Swapping residues in a nanobody against a cold-shock domain protein

The surface our nanobody covers is made largely of loops, with a little helix and strand, and it mixes charged side chains with exposed phenylalanines. It belongs to our target, a cold-shock domain (CSD) containing protein.

Here is the target: MSTTTGTVKWFNDEKGFGFIAQENGGPDVFAHFRQITGDGFKTLTEGQRVEFTVTQGQKGPQAEDIRPL

And here is the starting nanobody: QVQLVETGGGLVQPGGSLRLSCAASGFILSEHAMGWARQVPGKGLEWVSRIFTTGDLWYQDSVKGRFTISRDNAKSTVYLQMNSLKPEDTAVYYCAKGQRIRGIKGDLWGQGTQVTVSS

The two are predicted to dock like this:
């Protein structure tokens, strides 16, 4: 799977997940804290630009290997 | 009044175990992500483990397989079971409410409990 880019729409710090809007105009993708790359604990912030791979989860498209830009 | 109180620290030999407890009061524990952070001598604060409202868990790589975070919402208590302790685990351990470790207003920390791993 090739990577794509997007912007974090929202991220709930208490639940550890949120959604990313894809730059290419595709559907919003689910973003879980476990998929954020890097050492230590990482989180996302509304408006943050990210790179990721889209896969199909049980509840729709989701982001994997989320890398903050 | 919101309060976190850590207990269970102490001196232990390498390979030993300790169980830390964090008594929370003044808020509903199940509504918030909780965690354990530590202040290692000569280094800054670092997250050790997190537990989210969804039940998801996170551990830093150096403690995976050795430490277990849990909570008992009925007792308003968060736990950290620490097994196979190493001298590198020596630190002051803090229970924390919320996600931010590096200075955002609204985060809450306890007073800390000292863990010393030494032969």
């Amino acid at each position: 799977m090739s990577t794509t880019t997007g912007t974090v729409k929202w991220f709930n710090d208490e639940k550890g997940f949120g959604f990313i809007a894809q730059e290419n105009g595709g559907p919003d993708v689910f973003a879980h804290f476990r998929q954020i790359t890097g050492d230590g604990f990482k989180t996302l912030t509304e408006g943050q630009r990210v790179e990721f791979t889209v896969t199909q989860g049980q509840k729709g498209p989701q982001a994997e290997d989320i890398r903050p830009l | 009044q919101v309060q976190l109180v850590e207990t269970g620290g102490g001196l232990v030999q390498p390979g030993g175990s300790l169980r830390l407890s964090c008594a929370a009061s003044g808020f509903i524990l199940s509504e918030h992500a909780m965690g354990w952070a530590r202040q290692v001598p000569g280094k800054g604060l670092e997250w050790v483990s997190r537990i989210f409202t969804t039940g998801d868990l996170w551990y830093q790589d150096s403690v995976k397989g050795r430490f277990t975070i849990s909570r008992d919402n009925a007792k308003s208590t968060v736990y950290l079971q620490m097994n196979s302790l190493k001298p590198e685990d020596t630190a002051v351990y803090y229970c924390a409410k919320g996600q931010r470790i590096r200075g955002i207003k609204g985060d809450l920390w306890g007073q800390g409990t000292q863990v010393t791993v030494s032969s």

Every structure and outcome here reflects how a prediction model sees the interface, and none is a laboratory measurement. Numbering runs sequentially along each chain, without an antibody scheme.

At the start, the nanobody's second binding loop, CDR2, makes most of the contact, reaching target Glu14, Phe33 and Phe41. Swaps are always in the nanobody, and we compare each mutant with the reference, the best design so far.

1. We begin with phenylalanine 52 to tryptophan, isoleucine 101 to valine and aspartate 107 to methionine. Phe52 lies against target Glu14, Lys15, Gly16, Phe33 and Phe41; the others, in CDR3, have no stable partner. Affinity is expected to stay about the same. Trp52 trades target Glu14 and Phe41 for Lys42 while Met107 picks up Phe41, so gains and losses may cancel.

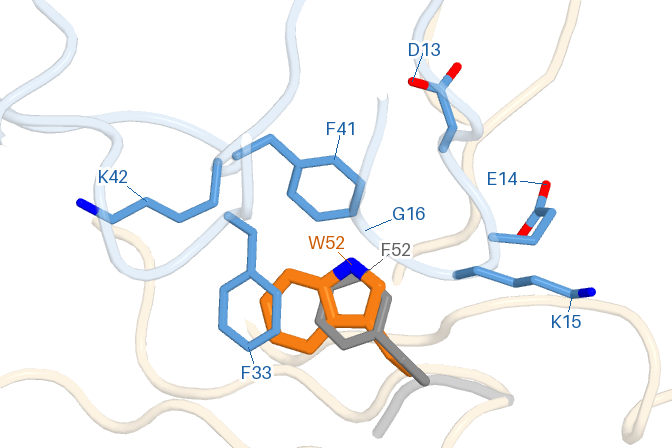
Phenylalanine 52 (gray) to tryptophan (orange), with target residues including Lys15, Phe33 and Phe41 in blue. These views use one predicted model apiece and draw its polar contacts as dashes; the text goes by what most predictions agree on, which may be fewer bonds.

2. Now phenylalanine 52 to tryptophan and aspartate 107 to methionine come with leucine 57 to threonine, in CDR2. Leu57 hydrogen-bonds to target Arg34 through its backbone. Again, predicted affinity hardly moves. Trp52 bonds to the backbone of target Asp13, and Thr57 keeps the Arg34 bond, which presumably needs no particular side chain.

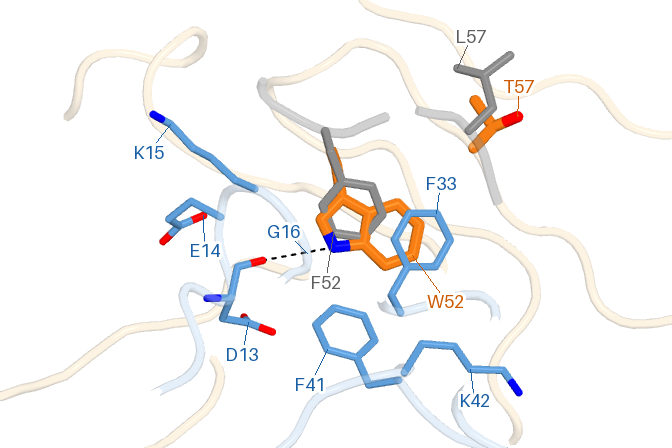
Phenylalanine 52 to tryptophan and leucine 57 to threonine, with target Asp13, Phe33 and Lys42.

3. Next, take phenylalanine 52 to histidine and aspartate 56 to tryptophan. Both original residues touch target Phe33, and Asp56 hydrogen-bonds to target His32. This pair is expected to reduce affinity sharply. No reliable binding arrangement emerges, so lost nonpolar contact at 52 and crowding at 56 are only guesses.

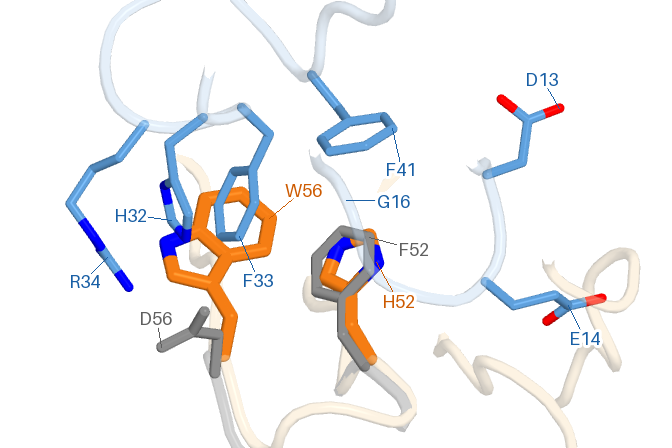
Phenylalanine 52 to histidine and aspartate 56 to tryptophan, overlaid on the reference pose beside target His32 and Phe33.

4. Here phenylalanine 52 to tryptophan joins glycine 98 to arginine, at a CDR3 position with no lasting contact. We expect essentially unchanged affinity. The nanobody shifts, and Arg98 meets target Phe41 and forms a salt bridge with target Asp13. Losses elsewhere, including the bond from Asp56 to target His32, may offset that.

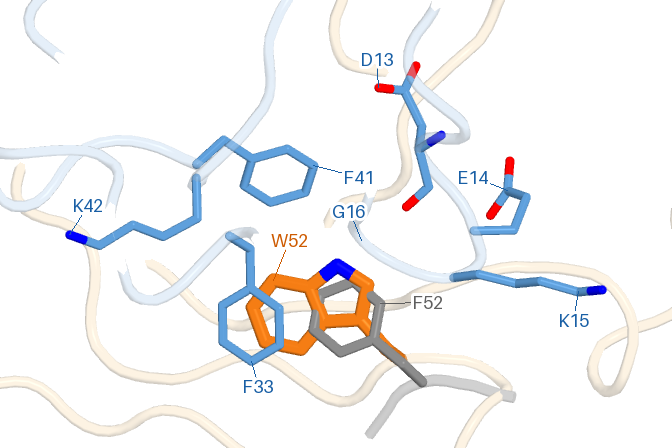
Phenylalanine 52 to tryptophan, among target Asp13, Lys15, Phe33 and Phe41.

5. Consider threonine 53 to asparagine, tryptophan 58 to tyrosine and glutamine 99 to asparagine. In CDR2, Thr53 bonds to the backbone of target Glu14, and Trp58 covers target Phe33, Gly40 and Phe41; Gln99, in CDR3, touches target Asp13. A large reduction in affinity is expected. Without a trustworthy structure, we cannot say which contact matters most.

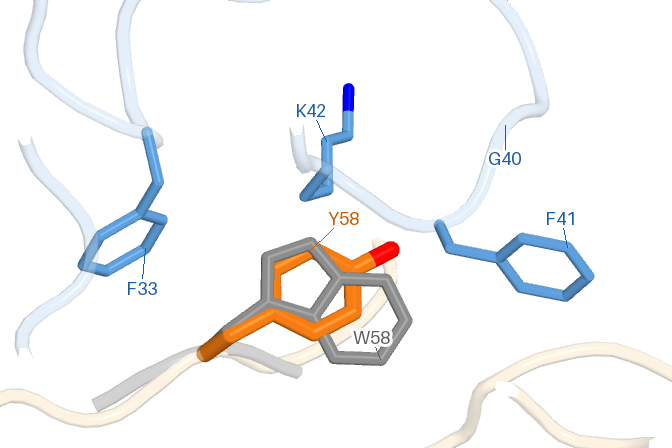
Tryptophan 58 to tyrosine, near target Phe33, Gly40 and Phe41.

6. This mutant pairs phenylalanine 52 to tryptophan with tryptophan 58 to tyrosine, changing rings that both rest on target Phe33 and Phe41. It is expected to reduce affinity, and its placement is uncertain. Since earlier mutants tolerate Trp52, suspicion falls on the smaller ring at 58, at least in this setting.

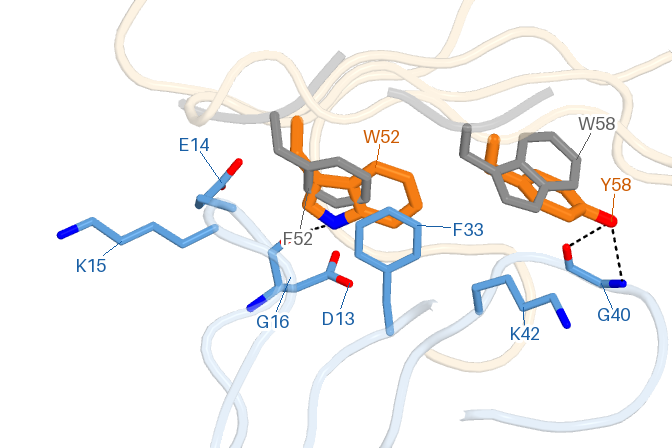
Phenylalanine 52 to tryptophan and tryptophan 58 to tyrosine, with target Phe33, Gly40 and Lys42.

7. Now we combine phenylalanine 52 to tryptophan, glycine 98 to arginine and aspartate 107 to methionine. Of the old residues, only Phe52 steadily touches the target. Together the swaps are expected to enhance affinity, and all three enter the reference. Trp52 bonds to the backbone of target Asp13 and spans Glu14 to Gly16, Phe33 and Lys42. Arg98 and Met107 both settle against target Phe41, while Trp58 leaves target Phe33 and Phe41 for Asp39. Only Met107 separates this from mutant 4, so it helps here, probably by covering an exposed ring. Mutants 1 and 2 suggest that it needs Arg98 alongside.

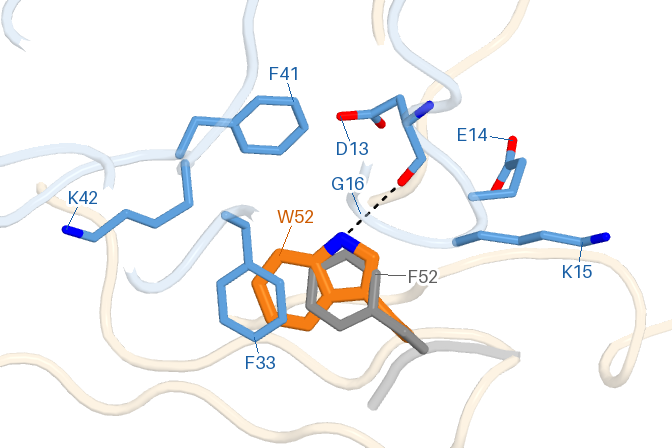
Phenylalanine 52 to tryptophan, beside target Asp13 to Gly16, Phe33 and Lys42.

8. From there, we try alanine 33 to serine, tryptophan 52 to tyrosine and arginine 98 to serine. Ala33, in CDR1, holds target Glu14; the others make the contacts just described. Predicted affinity falls steeply. Both serines hydrogen-bond to target Glu14, but Tyr52 loses target Asp13, Glu14 and Lys42, and position 98 leaves Phe41. Added hydrogen bonds apparently cannot replace that close fit.

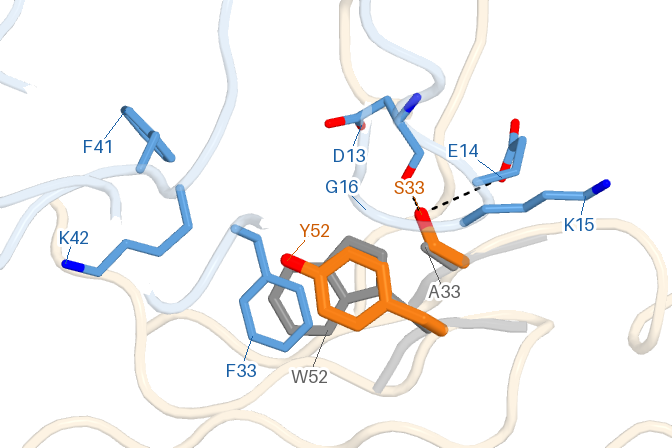
Tryptophan 52 to tyrosine and alanine 33 to serine, with target Asp13, Glu14 and Phe33.

9. What about threonine 53 to tryptophan with tryptophan 58 to leucine? Thr53 grips target Glu14, and Trp58 now lies along target Asp39, Gly40 and Lys42. These swaps are expected to reduce affinity greatly. The complex is poorly defined, but plausibly one side chain is too bulky and the other too small.

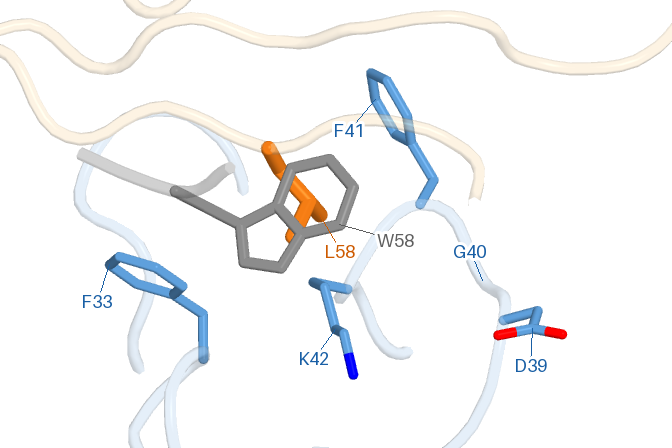
Tryptophan 58 to leucine, facing target Asp39, Gly40 and Lys42.

10. We turn to threonine 53 to glutamate and arginine 98 to leucine, where the old partners are target Glu14 and Phe41, respectively. Much lower affinity is expected, with no dependable pose. Placing an acid beside target Glu14 could cause repulsion, although the leucine may contribute too.

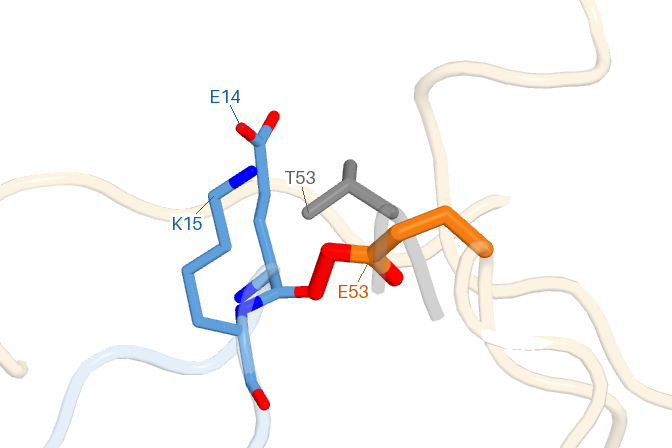
Threonine 53 to glutamate, next to target Glu14 and Lys15.

11. Next come leucine 57 to glutamate and tryptophan 58 to tyrosine. Leu57 has its backbone bond to target Arg34, and Trp58 rests on the target's Asp39 loop. The pair is expected to enhance affinity, and we carry both forward. Glu57 keeps the backbone bond, and Tyr58 hydrogen-bonds to target Asp39 and the backbone of Gly40. The nanobody's framework residues Gln60 and Asp61 also reach Asp39. Why the contrast with mutants 5 and 6? Perhaps position 58 now faces polar groups that suit a hydroxyl, though Glu57 may share the credit.

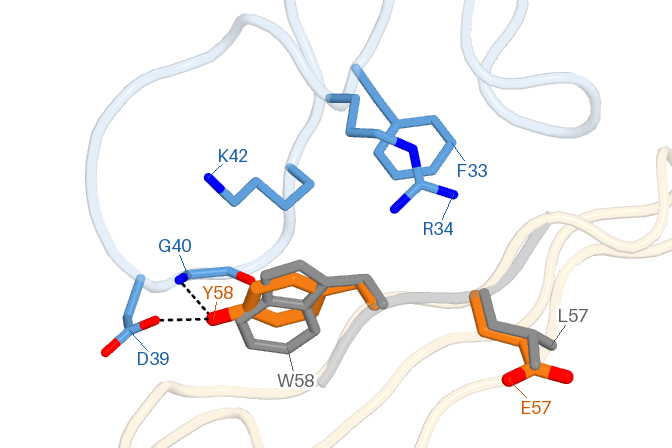
Tryptophan 58 to tyrosine and leucine 57 to glutamate, with target Arg34, Asp39 and Gly40.

12. This mutant carries tryptophan 52 to tyrosine, aspartate 56 to asparagine and tyrosine 58 to isoleucine. In the reference, Asp56 forms a salt bridge with target Arg34, while the rings bond to target Asp13 and Asp39. We expect a severe loss of affinity. No clear arrangement is predicted; removing the charge and altering both rings probably weakens several anchors at once.

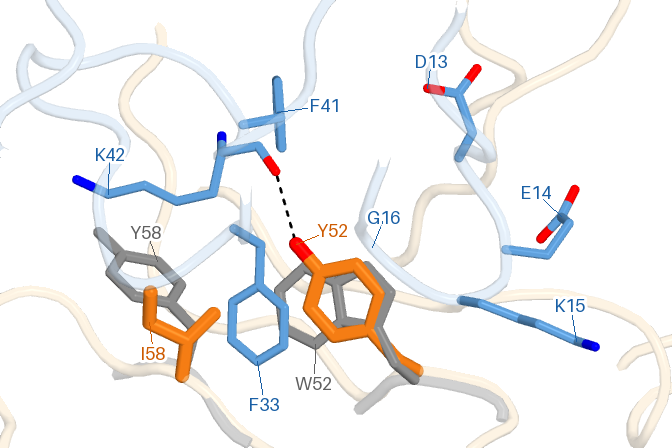
Tryptophan 52 to tyrosine and tyrosine 58 to isoleucine, with target Asp13, Phe33 and Lys42.

13. Now we remove hydroxyls: threonine 53 to valine, tyrosine 58 to phenylalanine and tyrosine 59 to phenylalanine. Thr53 bonds to target Glu14 and Tyr58 to target Asp39 and Gly40, while Tyr59 only grazes Asp39. This is expected to reduce affinity substantially. Val53 keeps the backbone-to-backbone bond but loses the side-chain one, and Phe58 retains only target Lys42. The framework lets go of Asp39 too. The hydroxyls at 53 and 58 look important, though we cannot separate them.

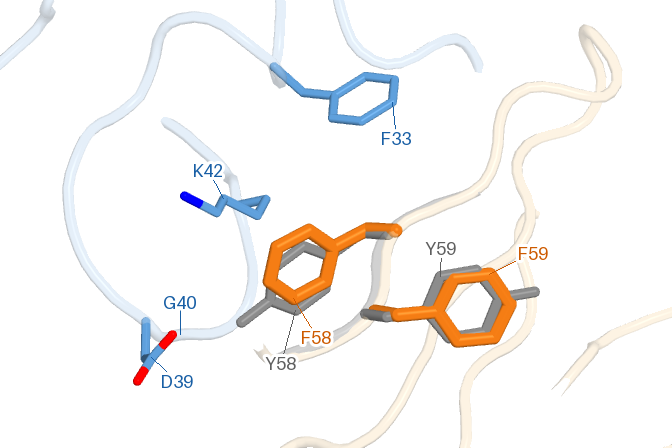
Tyrosines 58 and 59 to phenylalanine, near target Asp39, Gly40 and Lys42.

14. Take aspartate 56 to glutamate, arginine 100 to glutamate and isoleucine 101 to valine. Asp56 contacts target Phe33 and Arg34; the CDR3 pair has no regular partner. Enhanced affinity is expected, making this mutant the reference. Glu56 stays on Phe33 and exchanges the Arg34 salt bridge for a hydrogen bond to target His32. The nanobody's own His32 gains a bond to target Glu14. The longer acid may fit better, but indirect CDR3 effects remain possible.

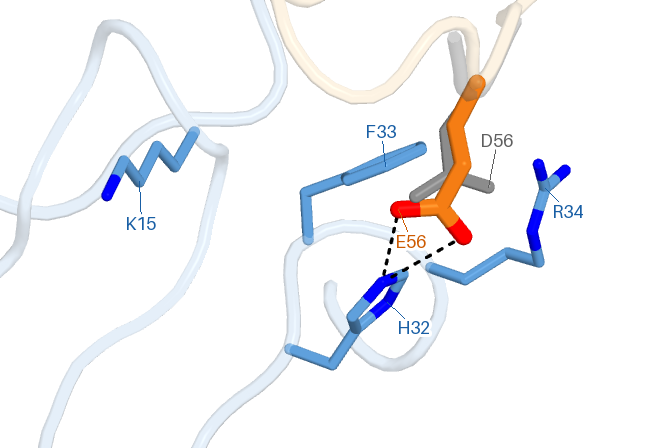
Aspartate 56 to glutamate, beside target His32, Phe33 and Arg34.

15. Here we have glutamate 56 to aspartate, glutamate 57 to leucine and glycine 106 to phenylalanine. The glutamates bond to target His32 and Arg34, while Gly106, in CDR3, makes no consistent contact. The combination is expected to reduce affinity. Yet those bonds survive, Asp56 adds a salt bridge to Arg34, and Phe106 finds no partner, so the contacts leave this result unexplained.

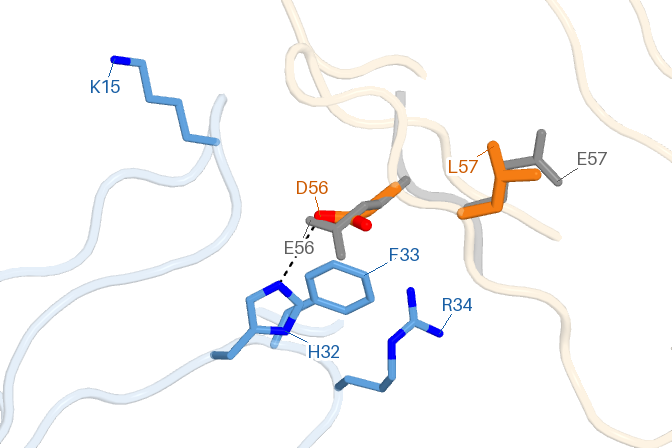
Glutamate 56 to aspartate and glutamate 57 to leucine, with target His32 and Arg34.

16. We move to threonine 54 to methionine, tyrosine 58 to tryptophan and tyrosine 59 to phenylalanine. Thr54 touches target Lys15, Tyr58 bonds to the target's Asp39 loop, and Tyr59 brushes it. Expected affinity goes down. Met54 still meets Lys15, and Trp58 covers the loop without hydrogen-bonding to it, which again suggests a role for the hydroxyl at 58.

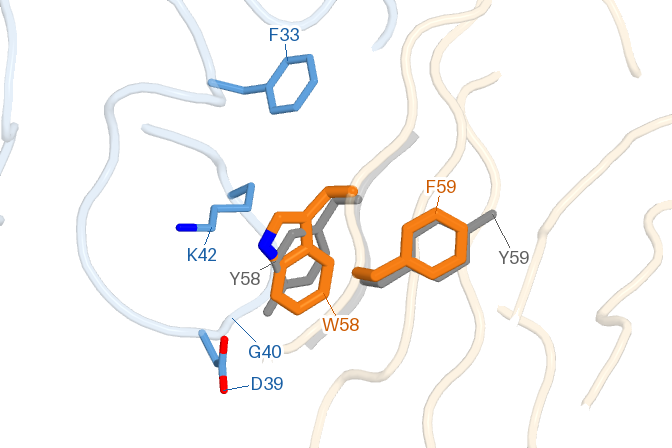
Tyrosine 58 to tryptophan and tyrosine 59 to phenylalanine, with target Asp39 and Gly40.

17. Consider histidine 32 to glutamine, glutamate 56 to glutamine and glutamate 57 to tryptophan. The old residues bond to target Glu14, His32 and Arg34, respectively. These swaps are expected to reduce affinity strongly. Gln32 scarcely reaches Glu14, while positions 56 and 57 keep their contacts. The lost CDR1 bond may matter, as may removing negative charge near target Arg34.

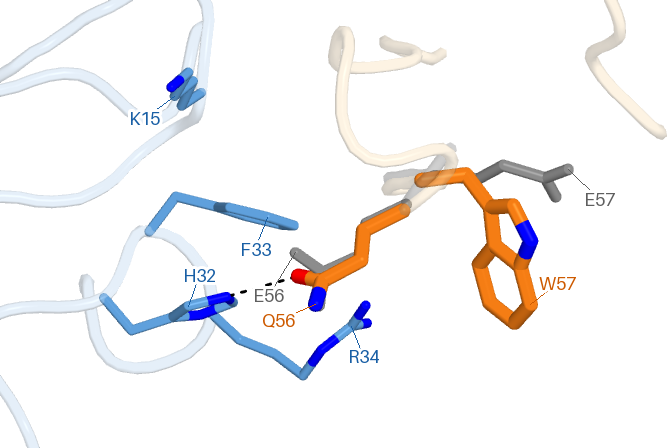
Glutamate 56 to glutamine and glutamate 57 to tryptophan, with target His32, Phe33 and Arg34.

18. This mutant has glutamate 31 to lysine, histidine 32 to asparagine and tyrosine 58 to lysine. In CDR1, Glu31 skims target Glu14 and His32 bonds to it; Tyr58 holds the target's Asp39 loop. Far weaker affinity is predicted, and the nanobody cannot be placed reliably. Disturbing both sites probably outweighs any attraction between the lysines and the target's acids.

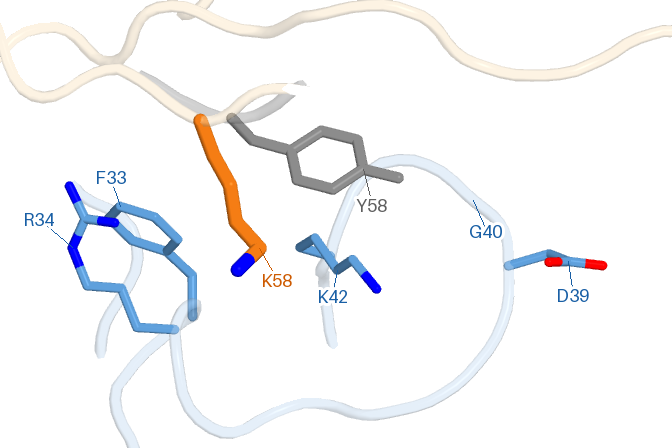
Tyrosine 58 to lysine, near target Asp39, Gly40 and Lys42.

19. Now take tryptophan 52 to tyrosine, glutamate 57 to leucine and arginine 98 to serine. Trp52 reaches both target Asp13 and Lys42, Glu57 bonds to target Arg34, and Arg98 now only brushes target Asp13, Phe41 and Thr43. The mutant is expected to reduce affinity by a wide margin. Ser98 bonds to target Glu14, but Tyr52 covers less surface, and the nanobody's Arg50 releases target Phe41. As in mutant 8, the smaller ring is a likely cause, though Ser98 accompanies it both times.

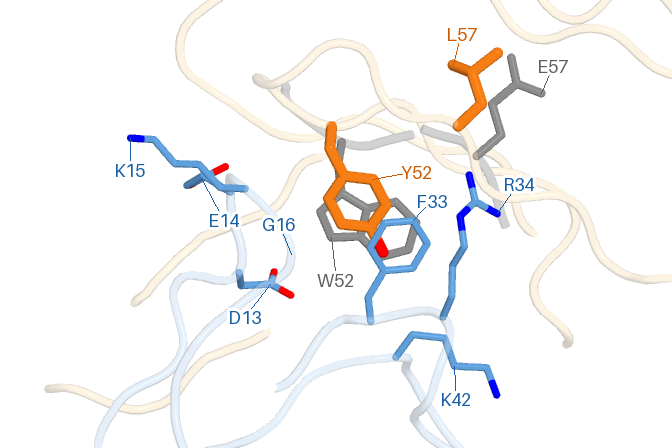
Tryptophan 52 to tyrosine and glutamate 57 to leucine, with target Asp13, Phe33 and Arg34.

Our best design is mutant 14, which is expected to enhance affinity greatly over the start and has a confidently predicted interface. It carries Trp52, Arg98 and Met107 from mutant 7, Glu57 and Tyr58 from mutant 11, and its own Glu56, Glu100 and Val101.

Here is its sequence: QVQLVETGGGLVQPGGSLRLSCAASGFILSEHAMGWARQVPGKGLEWVSRIWTTGEEYYQDSVKGRFTISRDNAKSTVYLQMNSLKPEDTAVYYCAKRQEVRGIKGMLWGQGTQVTVSS

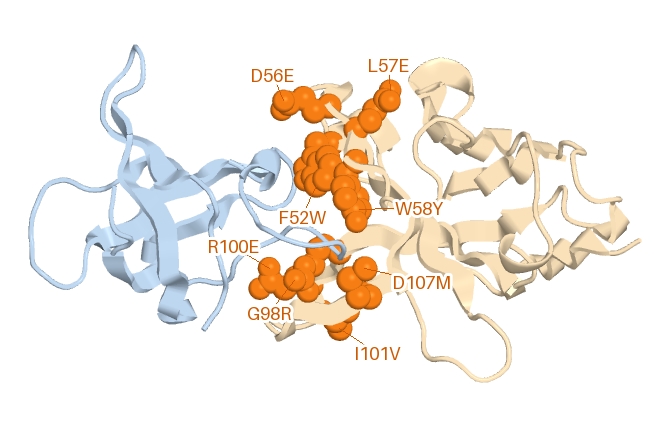
The whole final complex, with the target pale blue, the nanobody pale orange and side chains that differ from the start as orange spheres.

So what does this target want? The predictions favor an interface built around CDR2. Position 52 suits tryptophan, a broad ring that lies against target Phe33 and can donate a hydrogen bond to the Asp13 backbone. Position 53 suits a small hydroxyl-bearing threonine, which holds target Glu14 together with the nanobody's His32 and Ala33. Glutamates are favored at 56 and 57, near target His32 and Arg34. Target Phe41 is best covered by nonpolar Met107 alongside the nanobody's Trp47 and Arg50, apparently helped by Arg98. With those in place, the predictions favor tyrosine at 58, bonding to target Asp39 and Gly40.

They disfavor mutants that shrink Trp52, replace Thr53, strip the ring or hydroxyl from Tyr58, or give up the nanobody's His32, although each of those swaps comes with others. Above all, avoid judging a side chain apart from its neighbors: Tyr58 accompanies predicted losses in the starting design and a predicted gain once the surrounding interface changes.